The target is a peptidase inhibitor of family I36 from Actinoplanes siamensis.

Target sequence: MERQMRFIKKLAAGLAGTGIVAGAVVTSANPALASNETRAGCPSGYVCLYNTTSYDSGILAKWSSSGAHNLSNVYNDHVIYNNQTDNWIFKVCTGYNGAGCGAAYPQDTAWVLNFTPINSVYVGPS

Starting binder: DEEALREFERRMEELVAGIEDPERREEAKRIIRKHAQLPFPTAEKAAIALNFPLRAEGFDISREDLERLLEVLA

Modelled complex:
């Protein structure tokens, strides 16, 4: 945890400086991806919450509209996958209606999170 | 720290060396780096999650190998 926290602070500065400079990056070499690519069953433009942590578990909930989305009876570890476009993020929030949100999670990333204390998911621009 | 980052990069290069196509190899590394540059709860959970975008792009990298790689940064 401590090593990761120090690393995170350095990464944040490096991420802003180095990770964005790759304008000629191969990441944009897949034009079909930019248009309508479904990934792990998650449609393009969506944040998807899976039933468990298994790749094959299927989608429990998905969101594409900006704002907070309340959860009901979602407990323990789930995968949440940000397959959005336009650099939208998600946050997990301990309260309903987007109260008490934590860190922003960028597009094209997936995470295992404990949803027991989580009561809403915010989706939107950063 | 810089030493952990250098070891991570070295091990990541070894992990993807079996991917024959250089463009595919660079794409796998880009996916891995994007997740590794952000806070993650544990290496085990990060590896489980990272398996999703990697499998979605057709990469066959074991969850166990991903976990061992991410432990360098944990």
């Amino acid at each position: 945890m401590e090593r990761q926290m120090r690393f995170i602070k350095k990464l944040a500065a490096g991420l802003a400086g180095t990770g964005i400079v790759a304008g000629a990056v191969v990441t944009s070499a897949n034009p079909a991806l930019a248009s309508n690519e479904t990934r792990a069953g998650c449609p393009s433009g969506y944040v998807c919450l899976y039933n468990t942590t298994s790749y094959d578990s299927g989608i429990l909930a998905k969101w594409s509209s900006s704002g907070a989305h309340n959860l009901s009876n979602v407990y323990n570890d789930h995968v949440i996958y940000n397959n959005q476009t336009d650099n939208w993020i998600f946050k997990v929030c301990t309260g309903y209606n987007g109260a008490g949100c934590g860190a922003a999670y960028p597009q094209d990333t997936a995470w295992v999170l404990n949803f027991t204390p989580i009561n809403s998911v915010y989706v939107g621009p950063s | 720290d810089e030493e952990a980052l250098r070891e991570f990069e070295r091990r990541m290069e070894e992990l993807v060396a079996g991917i024959e196509d250089p463009e595919r190899r660079e794409e796998a590394k880009r996916i891995i780096r994007k997740h590794a540059q952000l806070p993650f709860p544990t290496a085990e959970k990060a590896a489980i999650a990272l398996n999703f975008p990697l499998r979605a792009e057709g990469f066959d990298i074991s969850r166990e190998d991903l976990e061992r790689l991410l432990e360098v940064l944990a």

All structures and effects below come from a structure prediction model, and real binding may differ.

## Candidate 1: K34R and L38V

Swapping K34R and L38V is predicted to weaken binding greatly. In the starting binder, K34 on helix 2 forms a salt bridge with target D108 and a hydrogen bond to the Q107 backbone, while loop residue L38 rests against target P106 and W111. The candidate has no reliable pose. Valine may be too short, but neither swap can be singled out.

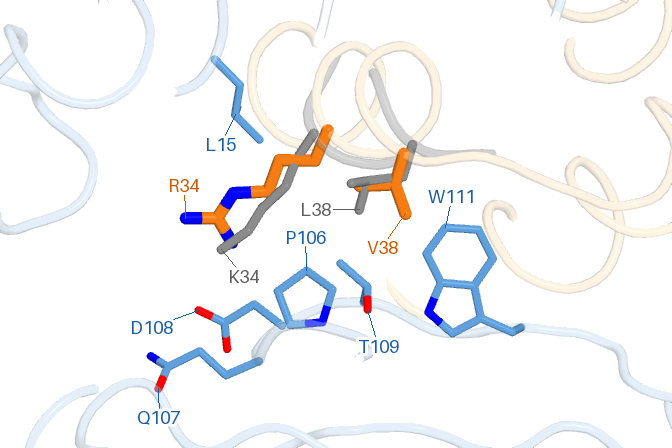
K34R and L38V overlaid on the earlier pose near target P106, D108 and W111, with old side chains gray, new ones orange and target residues blue. Only one of the repeated predictions is pictured each time, with dashes for its possible hydrogen bonds; the text goes by what most predictions agree on, which may be fewer bonds.

## Candidate 2: P39G

P39G makes a far poorer predicted binder. This loop proline only grazes target Q4, I8 and W111, yet with glycine the model cannot place the binder confidently. Proline's rigidity may hold the loop in shape.

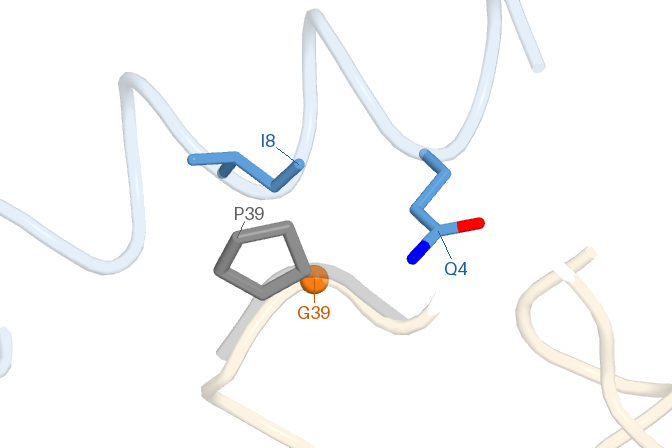
P39G overlaid on the earlier pose, with target Q4 and I8.

## Candidate 3: A49R and A74S

With A49R and A74S, predicted affinity decreases sharply. A49 on helix 3 lies against target A110 and W111, whereas the binder's terminal A74 makes no lasting contact. No dependable pose remains, plausibly because arginine overfills the space alanine occupied.

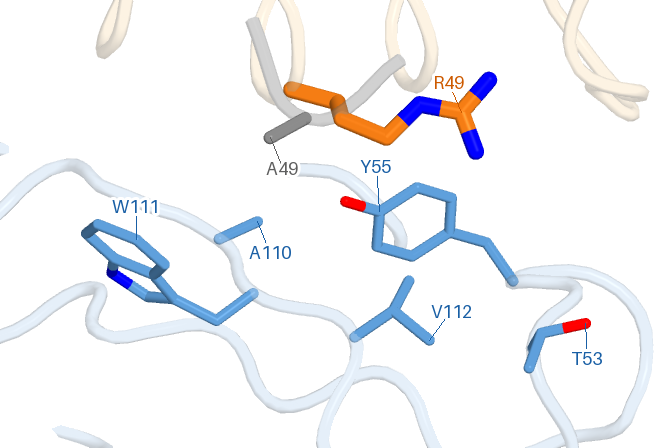
A49R beside target A110, W111 and V112.

## Candidate 4: E27M and P53A

The E27M and P53A candidate is superior by the score. Position 27 on helix 2 has no stable target contact either way. On helix 3, P53 brushes target Y81 and A110, and alanine brushes only A110. The binder adopts a different pose, and these contacts do not explain the gain, though removing a proline might steady the helix. Both swaps enter the working design.

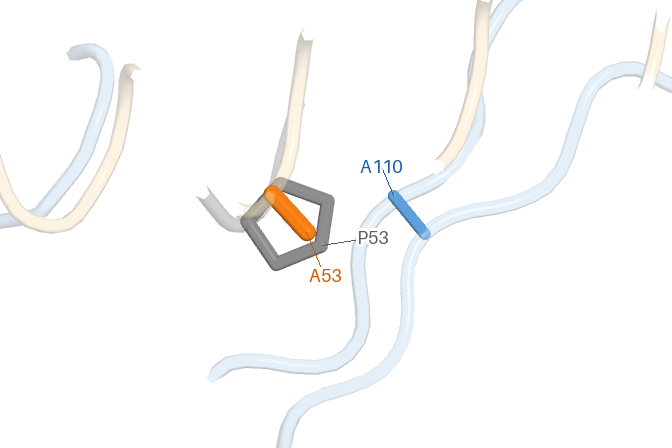
P53A near target A110, with the old binder overlaid on the new pose.

## Candidate 5: E13D and R55I

Together, E13D and R55I are predicted to be highly damaging. Position 13 on helix 1 stays out of steady contact. On helix 3, isoleucine still leans on target Y55, but the backbone hydrogen bond R55 made to that residue disappears as the pose shifts. Isoleucine's branching near the backbone may fit poorly here.

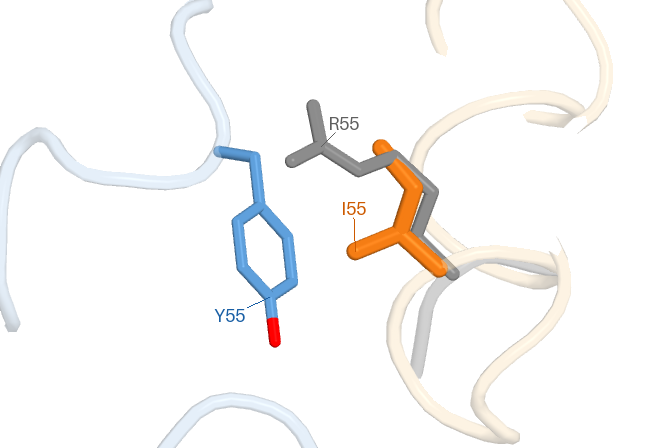
R55I beside target Y55.

## Candidate 6: A49Y and A53E

A49Y with A53E is far inferior by the score. Both helix 3 alanines face target A110, and A49 also meets W111. With larger side chains, no pose is trustworthy. As in candidate 3, crowding is a likely cause, although the new charge could also contribute.

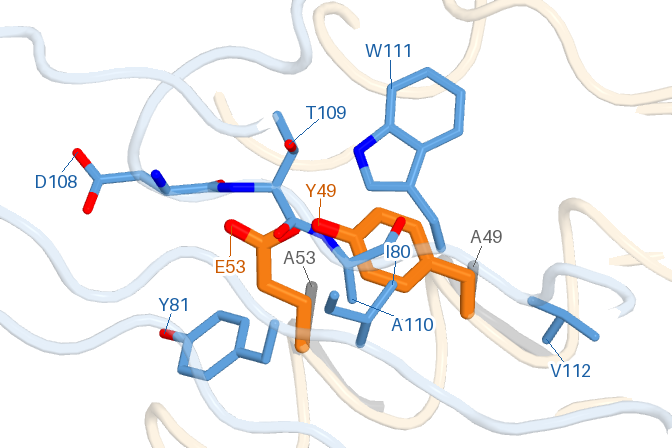
A49Y and A53E overlaid on the earlier pose, with target Y81, A110 and W111.

## Candidate 7: F52V

Predicted affinity decreases steeply with F52V alone. From helix 3, F52 nestles among target A40, Y50, Y55, V79, Y81 and A110. A phenyl ring suits this aromatic, largely nonpolar pocket. Valine presumably leaves much of it empty, and the model finds no convincing placement.

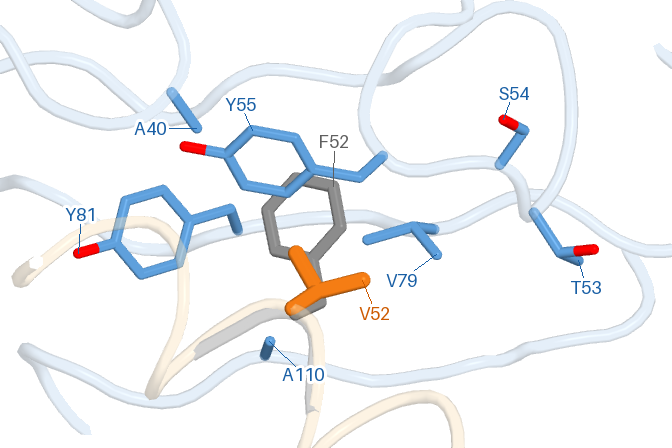
F52V overlaid on the earlier pose, with target Y55, V79, Y81 and A110.

## Candidate 8: E13D and E57D

The pair E13D and E57D is predicted to be advantageous. Position 13 again has no steady contact. On helix 3, the shorter D57 keeps glutamate's salt bridge and packing with target R39 while the pose shifts, so the contacts give no clear reason for the gain. Both swaps join the working design. Since E13D is acceptable here, R55I looks the likelier cause of candidate 5's decline.

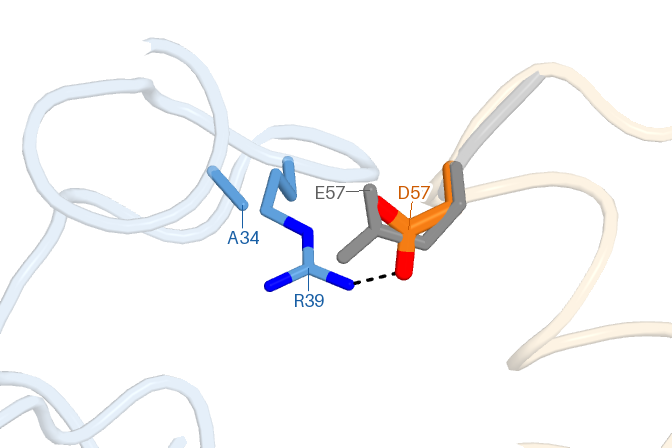
E57D near target A34 and R39, with the old binder overlaid on the new pose.

## Candidate 9: H35Y

H35Y is predicted to strengthen binding. On helix 2, tyrosine keeps histidine's hydrogen bond to the target A110 backbone but no longer presses on T109. The pose shifts, bringing binder P39 and F40 against target W111, while L38 leaves target P106. Binder K34 gives up target Q107 and T109 and hydrogen-bonds to the D108 backbone instead. Fuller coverage of the tryptophan may account for the gain. Y35 stays in the working design.

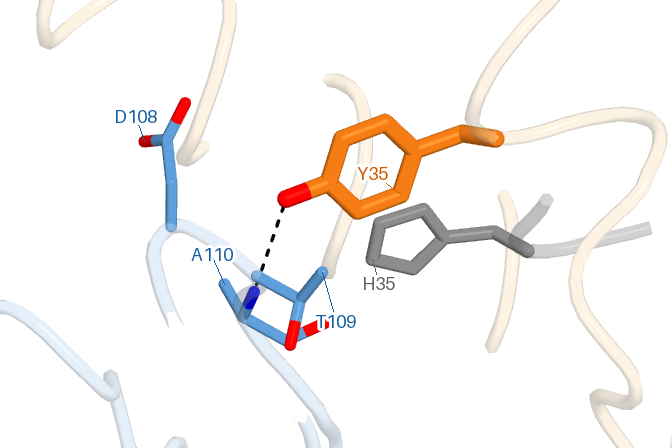
H35Y beside target D108, T109 and A110.

## Candidate 10: L5E and E67R

L5E plus E67R is predicted to be tolerated, with little change. On helix 1, L5 touches target L11, whereas glutamate meets I8 in a shifted pose. Binder L73 also loses target L11, suggesting that this nonpolar contact matters little. Position 67 on helix 4 has no steady partner with either charge. Neither swap is kept.

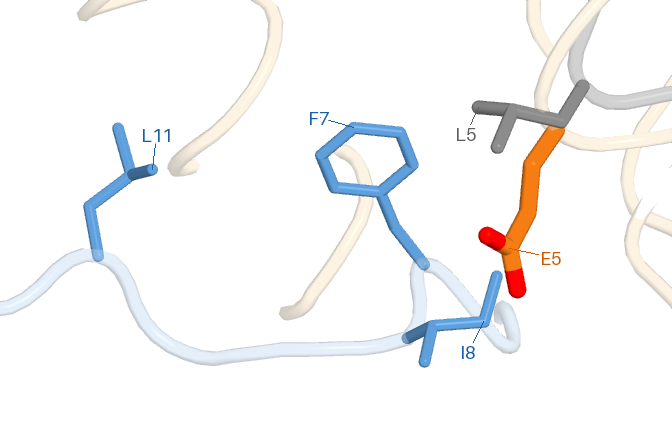
L5E near target F7, I8 and L11.

## Candidate 11: E9M and R55Q

Predicted affinity is about unchanged by E9M and R55Q. Position 9 on helix 1 remains without stable contacts. Glutamine preserves the packing of binder R55 on target Y55 but drops its salt bridge to D56, and binder L73 slips off target L11. The charge at 55 therefore seems dispensable, and a flexible polar side chain may suffice. The working design stands.

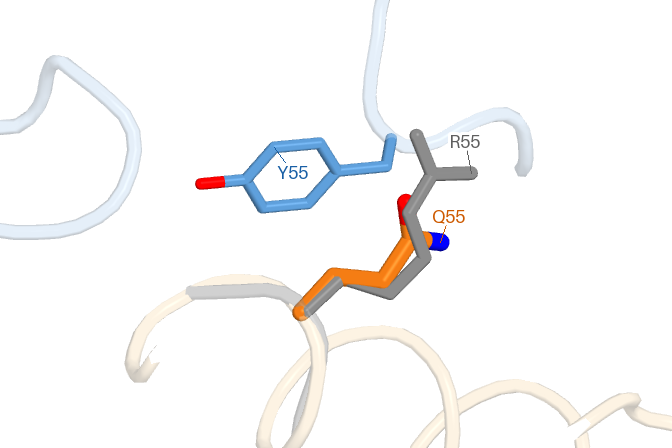
R55Q beside target Y55, with the old binder overlaid on the new pose.

## Candidate 12: Y35L and A56G

Combining Y35L and A56G gives a much poorer predicted binder, with no credible pose. Leucine cannot reproduce the hydrogen bond from Y35 to the target A110 backbone. A56 only skims target R39, A40 and Y55, but glycine may loosen helix 3. Either could be responsible.

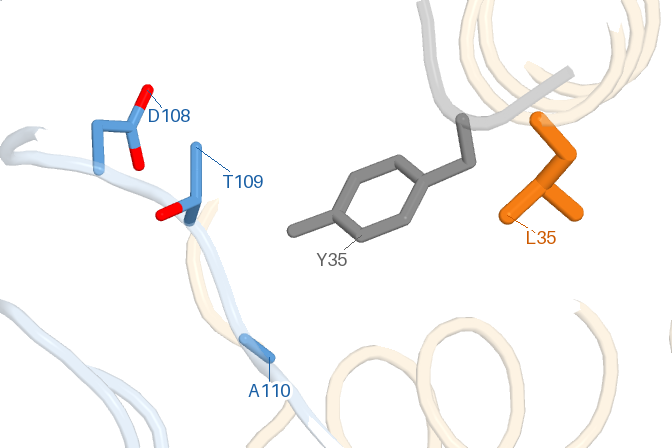
Y35L overlaid on the earlier pose, with target D108, T109 and A110.

## Candidate 13: L5V and R63S

By the score, L5V with R63S is level with the working design. The pose shifts, V5 loses leucine's contact with target L11, and S63 on helix 4 loses arginine's hydrogen bond to the target T53 backbone. Both contacts appear expendable. The swaps are not carried forward.

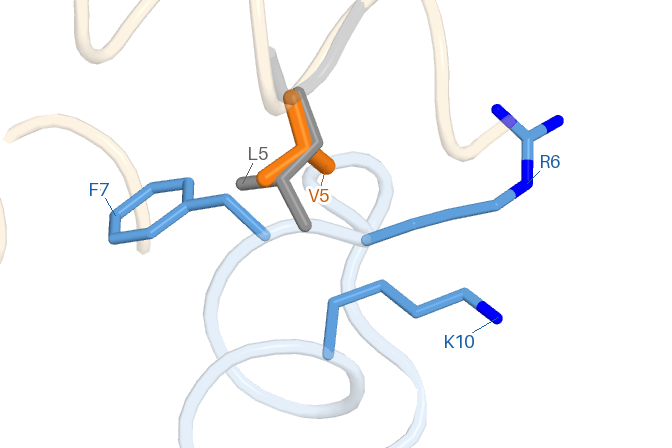
L5V near target R6, F7 and K10, with the old binder overlaid on the new pose.

## Candidate 14: Y35F

Y35F is predicted to weaken binding. Phenylalanine lies against target T109 and A110 but makes no hydrogen bond to the A110 backbone. Only the hydroxyl has been removed, which suggests that ring packing cannot fully replace this bond.

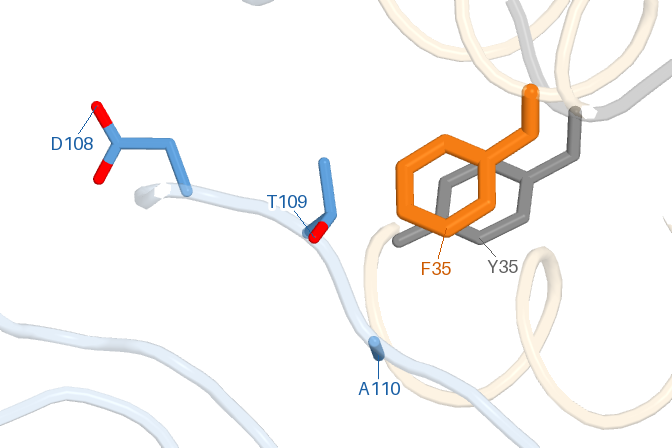
Y35F beside target D108, T109 and A110.

## Candidate 15: Q37E and L38I

Q37E and L38I together are markedly inferior by the score. Q37 on helix 2 lightly touches target I8, and glutamate holds no steady contact. I38 still meets target W111, but the pose shifts and binder P39 comes away from that ring. Branching at 38, also present in candidate 1, may distort the loop, though the added charge is another possibility.

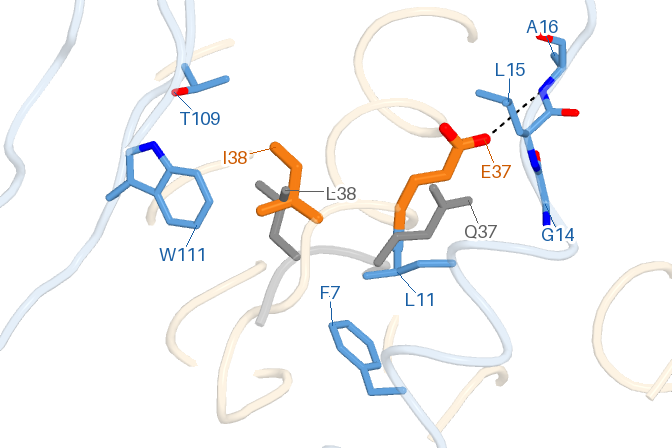
Q37E and L38I near target F7, L11 and W111.

## Candidate 16: Y35V and F52L

Y35V with F52L is predicted to be severely damaging. Valine cannot supply Y35's hydrogen bond to the target A110 backbone, and leucine lacks the flat ring that F52 sets among target Y50, Y55 and Y81. The binder's placement becomes uncertain. Earlier single swaps show both positions to be sensitive, so both may contribute.

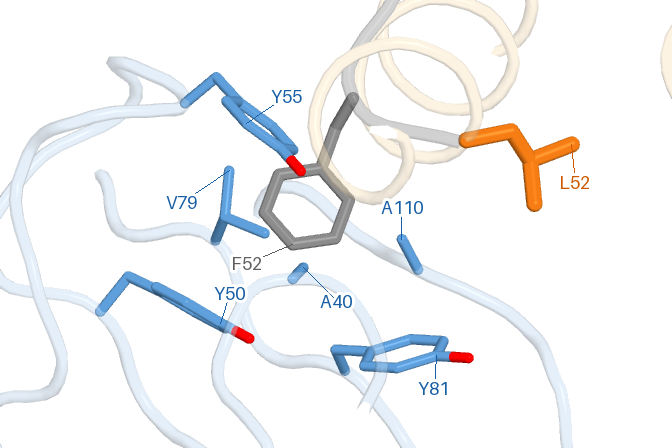
F52L overlaid on the earlier pose, with target Y50, Y55, V79 and Y81.

## Candidate 17: Q37E and A56V

Q37E paired with A56V greatly decreases predicted affinity. The binder takes a different pose, losing the light contacts of Q37 with target I8 and of A56 with target R39, A40 and Y55. Such small losses hardly explain the decline. Q37E is suspect because candidate 15 shares it, but it is never tested alone.

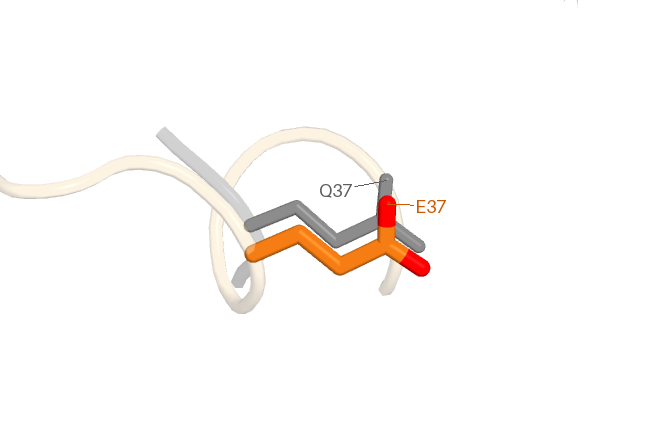
Q37E with the old binder overlaid on the new pose and no target residue close enough to draw.

## What the predictions favor

The best design is candidate 9, carrying E13D, E27M, H35Y, P53A and E57D. It is a far better predicted binder than the start, with a confidently modelled interface.

Final binder: DEEALREFERRMDELVAGIEDPERREMAKRIIRKYAQLPFPTAEKAAIALNFALRADGFDISREDLERLLEVLA

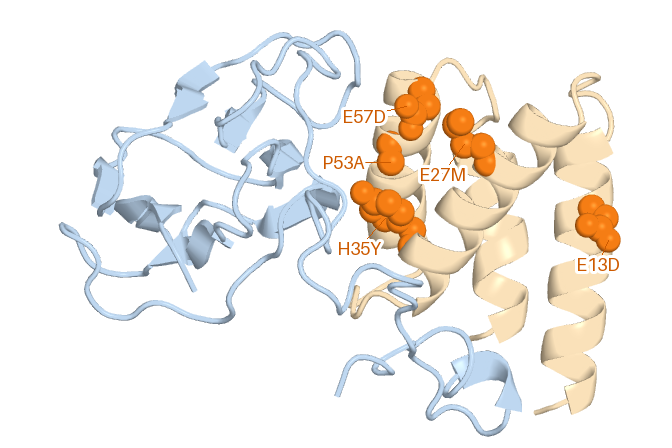
The final complex, with the target pale blue, the binder pale orange and side chains differing from the start as orange spheres.

The predictions favor phenylalanine at binder position 52, filling the pocket lined by target Y50, Y55, V79 and Y81, and a hydrogen-bonding ring at 35 that reaches the target A110 backbone, with tyrosine preferred. They also favor keeping the binder's L38, P39 and F40 loop against target W111.

Around this core, binder K34, K45 and D57 pair with target D108, D77 and R39, and binder I48 covers target V112, although none is tested alone. Binder positions 5 and 63 appear forgiving, and 55 accepts arginine or glutamine.

The predictions disfavor valine at binder position 52, glycine at 39 and loss of the hydroxyl at 35. Paired swaps suggest, less firmly, keeping alanine at 49, 53 and 56 and avoiding glutamate at 37 and β-branched side chains at 38 or 55.